# Tuning an antibody against a rhodanese-like protein

The starting design is an antibody Fv whose heavy chain (HC) and light chain (LC) sit against helices and loops of a rhodanese-like domain-containing protein from a Gammaproteobacteria bacterium.

Target: MKYLLRNLLLIFGLIFSNHSLAEGSGKYLSPETVEGTESISLEQAKKMYAEGVTFIDVRSPRQYKKRHIAGAVHLYIKDAFTEQNLSKLGPKETALVIYCNGAHCSLSYKAAEKAVAWGYTNIKYYRDGFRAWRLDGNPLEYVMPK

Starting design: VH: QVQLVQSGAEVKKPGSSVKVSCKASGYTFSLYNIHWVRQAPGQGLEWMGWIFAGRGMTQYNEKFKGRVTITADKSTSTAYMELSSLRSEDTAVYYCARLSTRENYWGQGTTVTVSS VL: DIQMTQSPSSLSASVGDRVTITCKASQNVFYDAAWYQQKPGKAPKSLISSASTLQSGVPSRFSGSGSGTDFTLTISSLQPEDFATYFCQQSLSPPFTFGQGTKVEIK

Predicted starting complex, target first:
């Protein structure tokens, strides 16, 4: 509800110029909230990261290997993001931060919905994602061969 | 008023080690990377590595072949860079820096001279 | 390692001149390039990140452009305080390598 109301105001402003660009083809905006999760800002994500909370990268293997949040567990939404693999990270109360590239990326909200449906009770939806993390100068890892 | 204040100049013999400190103030030390960059006389800049103070996580320039160790002490908000097995070509000014897309802060530099 | 090659190595210019410095990466770095200014005896000063994003407090006469392998720093109207050495850097992957520098001198 809150995301939809806030985004309706923003989309209302956009409706006068480019409403059709908000749909479907890489111009998509993910929800600001996911029911059953805590939506977190970059600053909150940084605090949780410093405390050792597990970050889950749900992006493609190519994007993860290029660079990712340092120490993030890679669980690609299309294959490895499963209840079985999530269970390896701890009990259902474990704090888990889920991210993809940013607000235009649907993968993290979809992953967050799945985790909630599987009974996870402490999911952190980090919508601003990898791009905001990188631009702020935070820790990154790189898997690309030299 | 973010500040990075480095330790003073050092003169070292080949084969010894040097440890440069970088004391941070004006921000939450545990939430940011500190980079180390050096500059030999008359030369360009060379990235050495970074540390994320909150978890002690590091990444190094492979050029230094394990001679560099970067650490952080959260209780004193101080980062350290130690370079071992010093050679004359390690003579340089060593800088610490906190870097992001819109805000960068640099220490004043620490001159390390390696001579026989 | 990704090499960054600056051109020219030095140039002479007058106050008010438009100055252009180029940097070529040995491989695609997308938009992950930065520019720095350094005066003798001083720490570097960050000017541009992500190819074109101006750092806080940097005058608007500085601009950056480019992507992929080719990057440009432009000073639209050179001021007396702009005589310095300029470095580019790739920020895509470690080691985060710098160009050799371009010294901008008064004519």
């Amino acid at each position: 509800m809150k995301y939809l109301l806030r985004n309706l105001l923003l989309i209302f402003g956009l409706i006068f110029s480019n409403h059709s660009l908000a749909e479907g083809s890489g111009k998509y905006l993910s929800p600001e909230t996911v029911e059953g999760t805590e939506s977190i800002s970059l600053e909150q994500a940084k605090k949780m990261y410093a405390e050792g909370v597990t970050f889950i990268d749900v992006r493609s293997p190519r994007q993860y290997k290029k660079r990712h949040i340092a120490g993030a567990v890679h669980l690609y939404i299309k294959d490895a993001f499963t209840e079985q693999n999530l269970s390896k990270l701890g009990p259902k109360e474990t704090a888990l931060v889920i991210y993809c590239n940013g607000a235009h990326c649907s993968l993290s909200y979809k992953a967050a919905e799945k985790a909630v449906a599987w009974g996870y009770t402490n999911i952190k939806y980090y919508r601003d994602g990898f791009r905001a993390w990188r631009l702020d100068g935070n820790p990154l890892e790189y898997v690309m061969p030299k | 008023q973010v500040q990075l204040v480095q330790s003073g100049a050092e003169v070292k013999k080949p084969g010894s080690s040097v440890k440069v400190s970088c004391k941070a103030s004006g921000y939450t030390f545990s939430l940011y990377n500190i980079h180390w960059v050096r500059q030999a006389p008359g030369q360009g800049l060379e990235w050495m590595g970074w540390i994320f103070a909150g978890r002690g996580m590091t990444q190094y320039n492979e050029k230094f072949k394990g001679r560099v160790t970067i650490t952080a002490d959260k209780s004193t908000s101080t980062a350290y860079m130690e370079l071992s097995s010093l050679r004359s070509e390690d003579t340089a000014v060593y800088y610490c820096a906190r870097l992001s897309t819109r805000e960068n802060y640099w220490g004043q530099g620490t001159t390390v001279t390696v001579s026989s | 390692d990704i090499q960054m090659t600056q051109s020219p190595s030095s140039l002479s210019a007058s106050v008010g001149d438009r100055v252009t410095i180029t940097c070529k990466a040995s491989q695609n770095v997308f938009y992950d390039a930065a520019w720095y200014q350094q005066k003798p005896g001083k720490a570097p000063k960050s000017l541009i990140s992500s190819a074109s994003t101006l750092q806080s407090g940097v005058p608007s006469r500085f601009s950056g452009s480019g992507s992929g392998t080719d990057f440009t720093l432009t000073i639209s109207s050179l001021q007396p305080e702009d005589f310095a050495t300029y470095f580019c850097q790739q920020s895509l992957s470690p080691p985060f390598t710098f160009g050799q520098g371009t010294k901008v001198e008064i004519k």

Numbering is sequential along each chain, and residues without an HC or LC label belong to the target. CDR-H1 and CDR-H2 cover K46, K47, Y49, A50 and P139, while CDR-H3 meets L135 and D136. LC D32 forms salt bridges with R67 and R134, and CDR-L3 rests against Y142.

All structures and binding effects here come from computation, not experiment. Each mutant is compared with the baseline, the best design so far.

## 1. LC position 93

What does S to D at position 93, in CDR-L3, do?

Prediction: The mutation is predicted to weaken binding greatly. LC S93 lies against Y142, whereas the mutant cannot be placed reliably on the target. A charge beside the aromatic ring may be costly to shield from water.

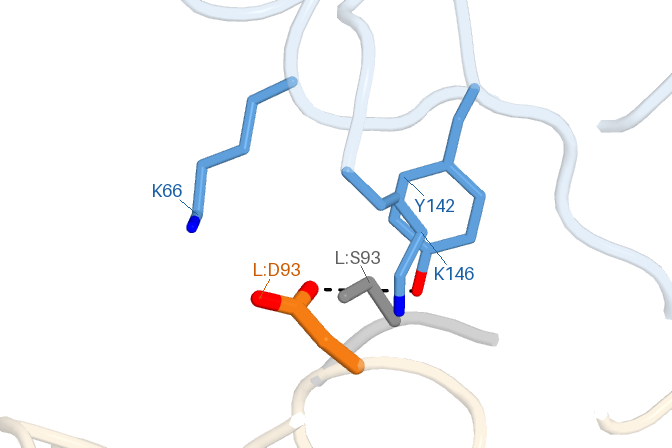
LC S to D at position 93, with the old side chain gray, the new one orange and target residues K66, Y142 and K146 blue. Each close-up shows one of several predicted models, with close polar atoms joined by dashes; a bond that most other predictions lack is treated as absent in the text.

## 2. HC position 31

How does L to N at position 31, in CDR-H1, fare?

Prediction: This mutant is predicted to bind far more weakly. HC L31 touches K46 and K47, and asparagine yields no dependable structure. Lysines have long hydrocarbon stems, which probably suit leucine better than a polar amide.

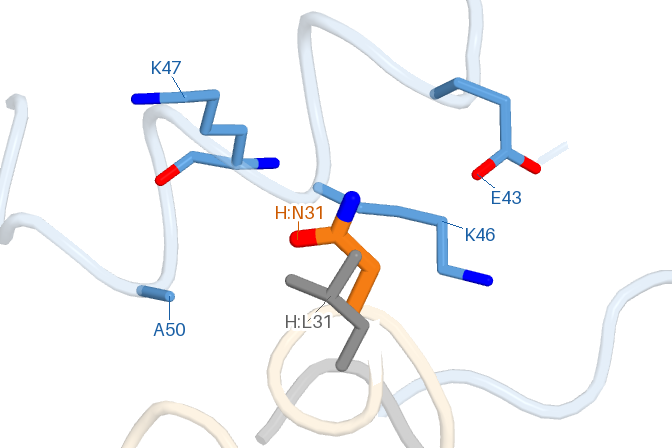
HC L to N at position 31, near K46, K47 and A50.

## 3. HC position 57 and LC position 93

What follows from M to N at HC position 57 plus S to F at LC position 93?

Prediction: The pair is predicted to be very damaging. In the baseline, HC M57 of CDR-H2 contacts Y49 and A70, and LC S93 contacts Y142. The mutant's placement is uncertain, so lost nonpolar packing, crowding by phenylalanine or both could be responsible.

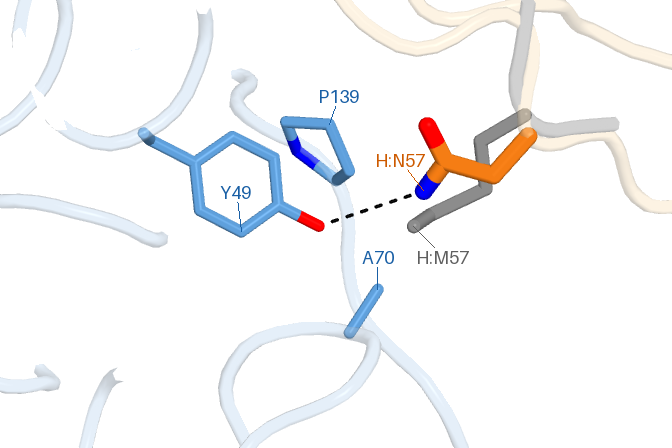
HC M to N at position 57, near Y49, A70 and P139.

## 4. HC positions 31 and 59

What about L to H at position 31 with Q to L at position 59?

Prediction: Predicted binding is weaker. HC H31 keeps K47 but loses K46, while HC L59 touches Y142 as glutamine does. Elsewhere, new hydrogen bonds link HC R55 to V53 and LC L92 to R67, but HC R55 leaves A50, LC F30 leaves K66 and LC S93 leaves Y142. Neither mutation can be blamed alone.

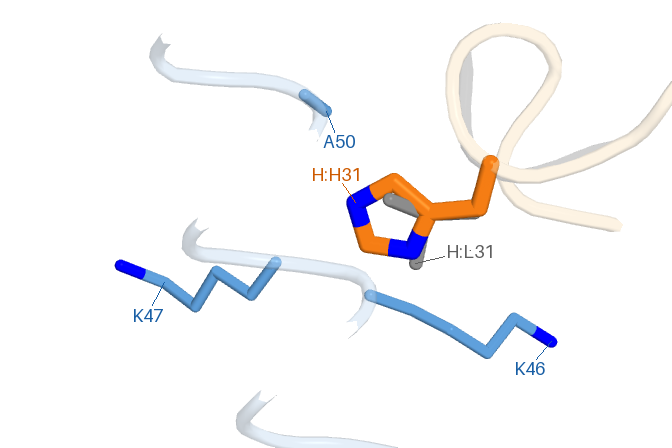
HC L to H at position 31, beside K46, K47 and A50.

## 5. HC positions 52 and 101

How do F to L at position 52 and T to S at position 101 act together?

Prediction: They are predicted to weaken binding sharply. HC F52 contacts Y49, A50 and P139, while HC T101 presses against L135 and hydrogen-bonds to its backbone. Both replacements remove nonpolar surface, a plausible cost, but no trustworthy complex emerges and their effects cannot be separated.

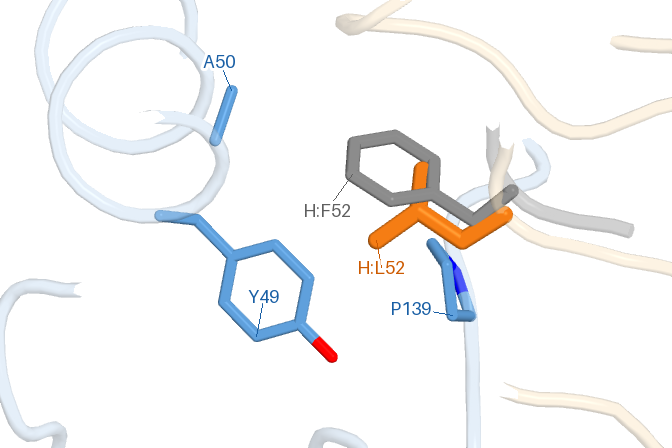
HC F to L at position 52, with Y49, A50 and P139.

## 6. HC position 31

What happens with L to P at position 31?

Prediction: Predicted binding is much weaker. Leucine's contacts with K46 and K47 give way to an uncertain binding arrangement. Proline has less reach and restricts the backbone, so it may distort the loop.

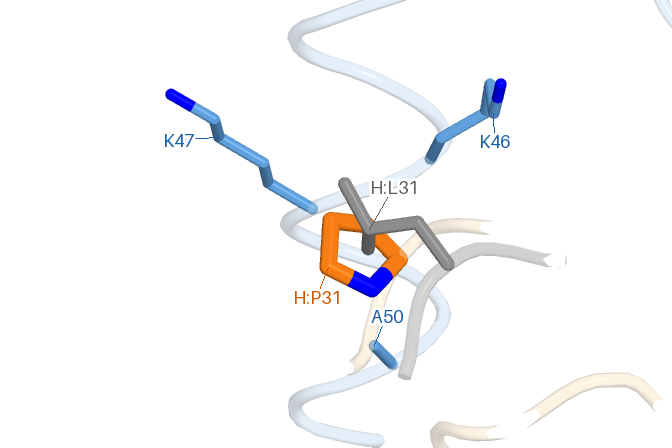
HC L to P at position 31, near K46, K47 and A50.

## 7. HC position 102

What does R to Y at position 102, in CDR-H3, do?

Prediction: It is predicted to strengthen binding, and this mutant becomes the baseline. HC R102 has no lasting target contact, but HC Y102 settles against L135. An aromatic ring is probably a better partner for leucine than a flexible, charged side chain.

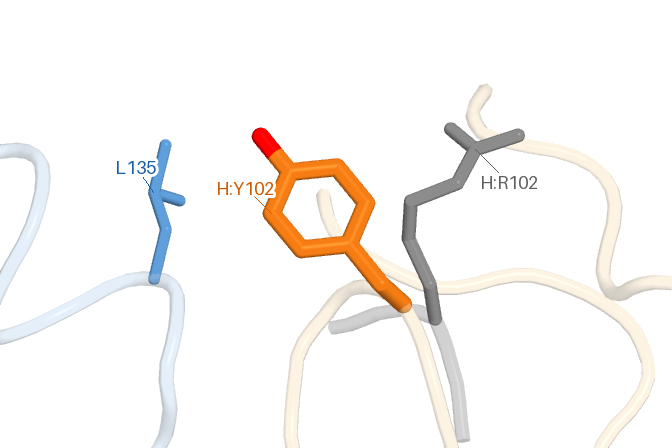
HC R to Y at position 102, beside L135.

## 8. LC position 94

How does P to L at position 94 fare?

Prediction: The mutation is predicted to be highly damaging. LC P94 rests on Y142, and with leucine the complex has no reliable geometry. Proline's rigidity may hold CDR-L3 in a shape that fits this tyrosine.

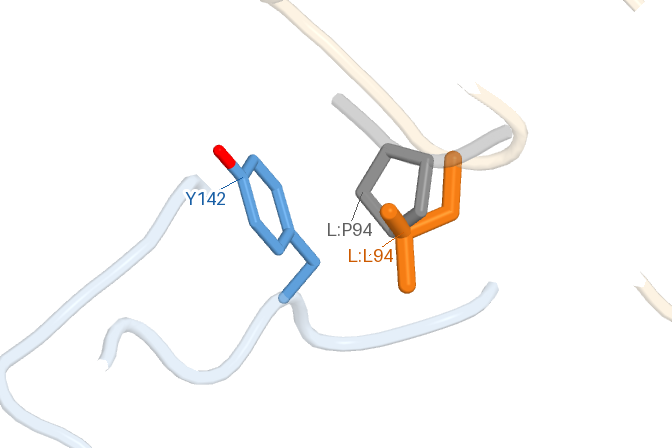
LC P to L at position 94, beside Y142.

## 9. HC position 33

What comes of N to V at position 33, in CDR-H1?

Prediction: The mutant is predicted to bind more tightly and becomes the baseline. HC N33 hydrogen-bonds to the G137 backbone and touches P139. Valine gives up that bond, keeps P139 and adds N138, suggesting that nonpolar fit matters more here.

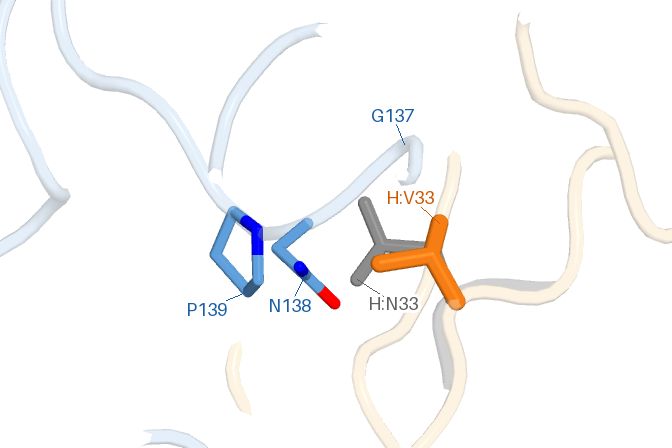
HC N to V at position 33, with G137, N138 and P139.

## 10. LC positions 30 and 91

What about F to Y at position 30 with S to D at position 91?

Prediction: The pair is predicted to be tolerated without gain, so the baseline stays. Either ring at LC position 30 contacts K66. LC D91, like serine, only grazes R67, forming no salt bridge despite its opposite charge.

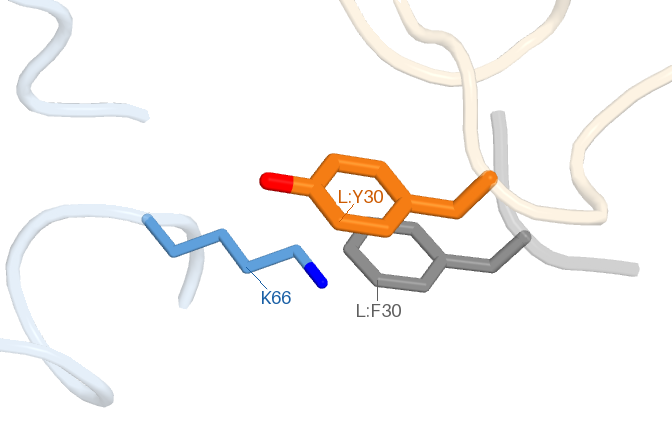
LC F to Y at position 30, beside K66.

## 11. HC position 31

How does L to R at position 31 affect binding?

Prediction: This mutant is predicted to bind more weakly. Arginine retains K47 but loses both the packing and the hydrogen bond from its own backbone that HC L31 makes with K46 in this baseline. HC R55 also trades A50 for G52 and V53. A positive charge beside two lysines is probably unfavorable.

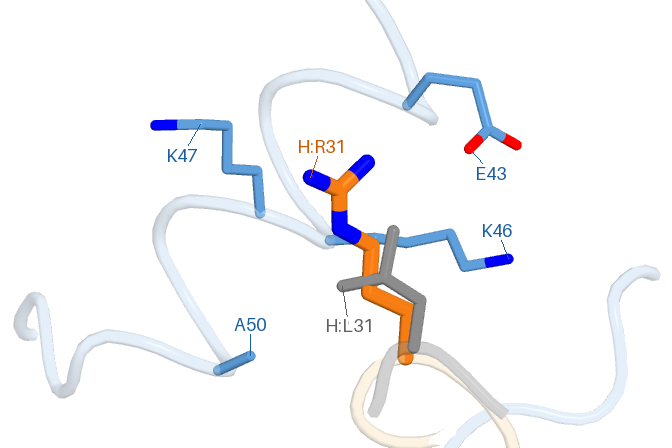
HC L to R at position 31, near E43, K46 and K47.

## 12. LC position 92

What does L to V at position 92, in CDR-L3, do?

Prediction: Predicted binding is about the same, and the baseline stays. LC L92 only brushes K66, R67 and Y142, and valine brushes just the latter two. LC S93 loses its Y142 contact at no evident cost.

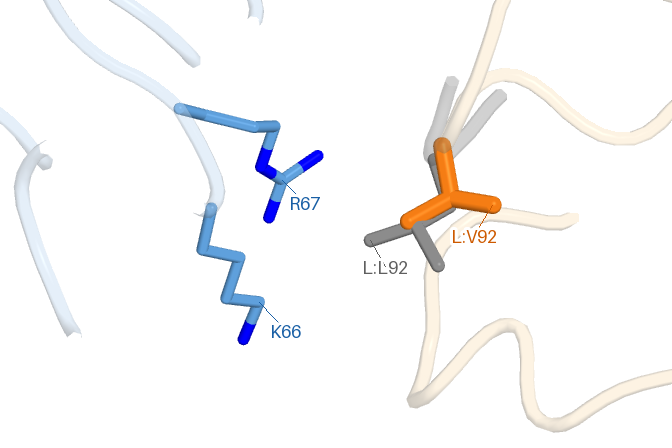
LC L to V at position 92, near K66 and R67.

## 13. HC position 30

What follows from S to R at position 30, in CDR-H1?

Prediction: The mutation is predicted to be neutral and is not kept. Serine skims A50, and arginine skims K47 and A50. The position seems too peripheral for this change to matter.

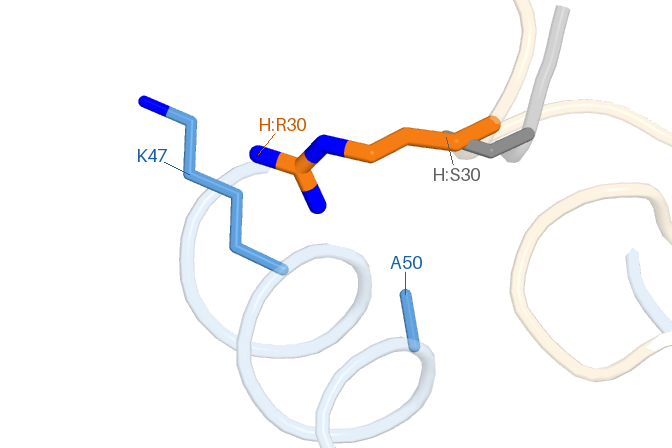
HC S to R at position 30, near K47 and A50.

## 14. LC position 92

How does L to I at position 92 fare?

Prediction: Predicted binding is essentially unchanged, so leucine stays. Isoleucine makes the same glancing contacts with K66, R67 and Y142, while LC S93 again leaves Y142. Rearranging the aliphatic branches apparently adds little.

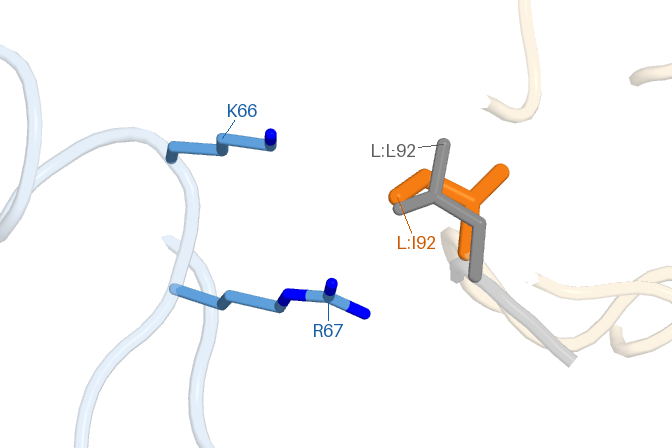
LC L to I at position 92, near K66 and R67.

## 15. HC position 52 and LC position 92

What happens with F to Y at HC position 52 plus L to Y at LC position 92?

Prediction: The pair is predicted to be advantageous, and both are kept. LC Y92 packs against K66 and R67, which leucine hardly reaches. HC Y52 retains Y49 and P139 but loses A50. HC R55 also leaves A50, gaining contact with G52 and a hydrogen bond to the V53 backbone, and LC S93 leaves Y142. The new LC packing is a plausible explanation, but neither mutation is tested alone.

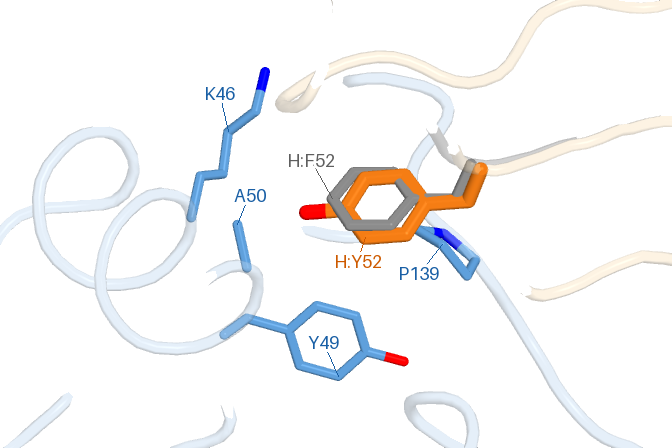
HC F to Y at position 52, with Y49, A50 and P139.

## The resulting design

The best design overall is: VH: QVQLVQSGAEVKKPGSSVKVSCKASGYTFSLYVIHWVRQAPGQGLEWMGWIYAGRGMTQYNEKFKGRVTITADKSTSTAYMELSSLRSEDTAVYYCARLSTYENYWGQGTTVTVSS VL: DIQMTQSPSSLSASVGDRVTITCKASQNVFYDAAWYQQKPGKAPKSLISSASTLQSGVPSRFSGSGSGTDFTLTISSLQPEDFATYFCQQSYSPPFTFGQGTKVEIK

It carries N to V at position 33, F to Y at position 52 and R to Y at position 102 in the HC, plus L to Y at position 92 in the LC. It is predicted to bind far more tightly than the start, with a confidently modelled interface.

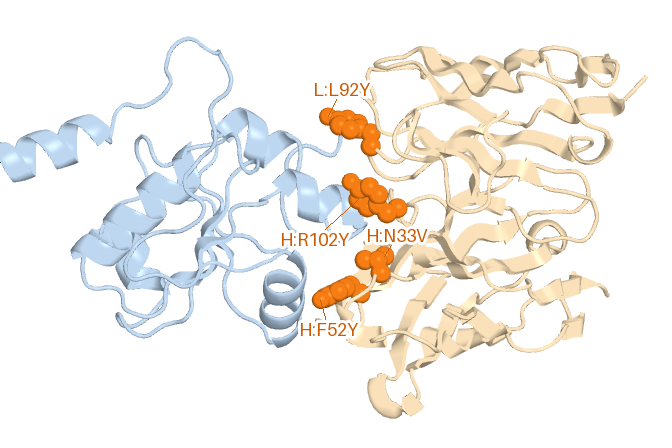
The final complex, with the target pale blue, the binder pale orange and side chains that differ from the start as orange spheres.

## What this target wants

The predictions favor nonpolar and aromatic packing around Y49 and P139, supplied by HC V33, HC W50, HC M57 and a ring at HC position 52. At L135 they favor HC Y102 alongside HC T101. Even basic patches take such partners: HC L31 lies against K46 and K47, and rings at LC positions 30 and 92 meet K66. Polar anchoring comes from the LC D32 salt bridges and from hydrogen bonds that HC R55 and HC T101 make to the target backbone.

The predictions disfavor polar or charged residues and proline at HC position 31, aspartate at LC position 93, and leucine in place of LC P94 against Y142. Smaller side chains at HC positions 52, 57 and 101, or a bulky one at LC position 93, also look risky, though that evidence comes only from paired mutations.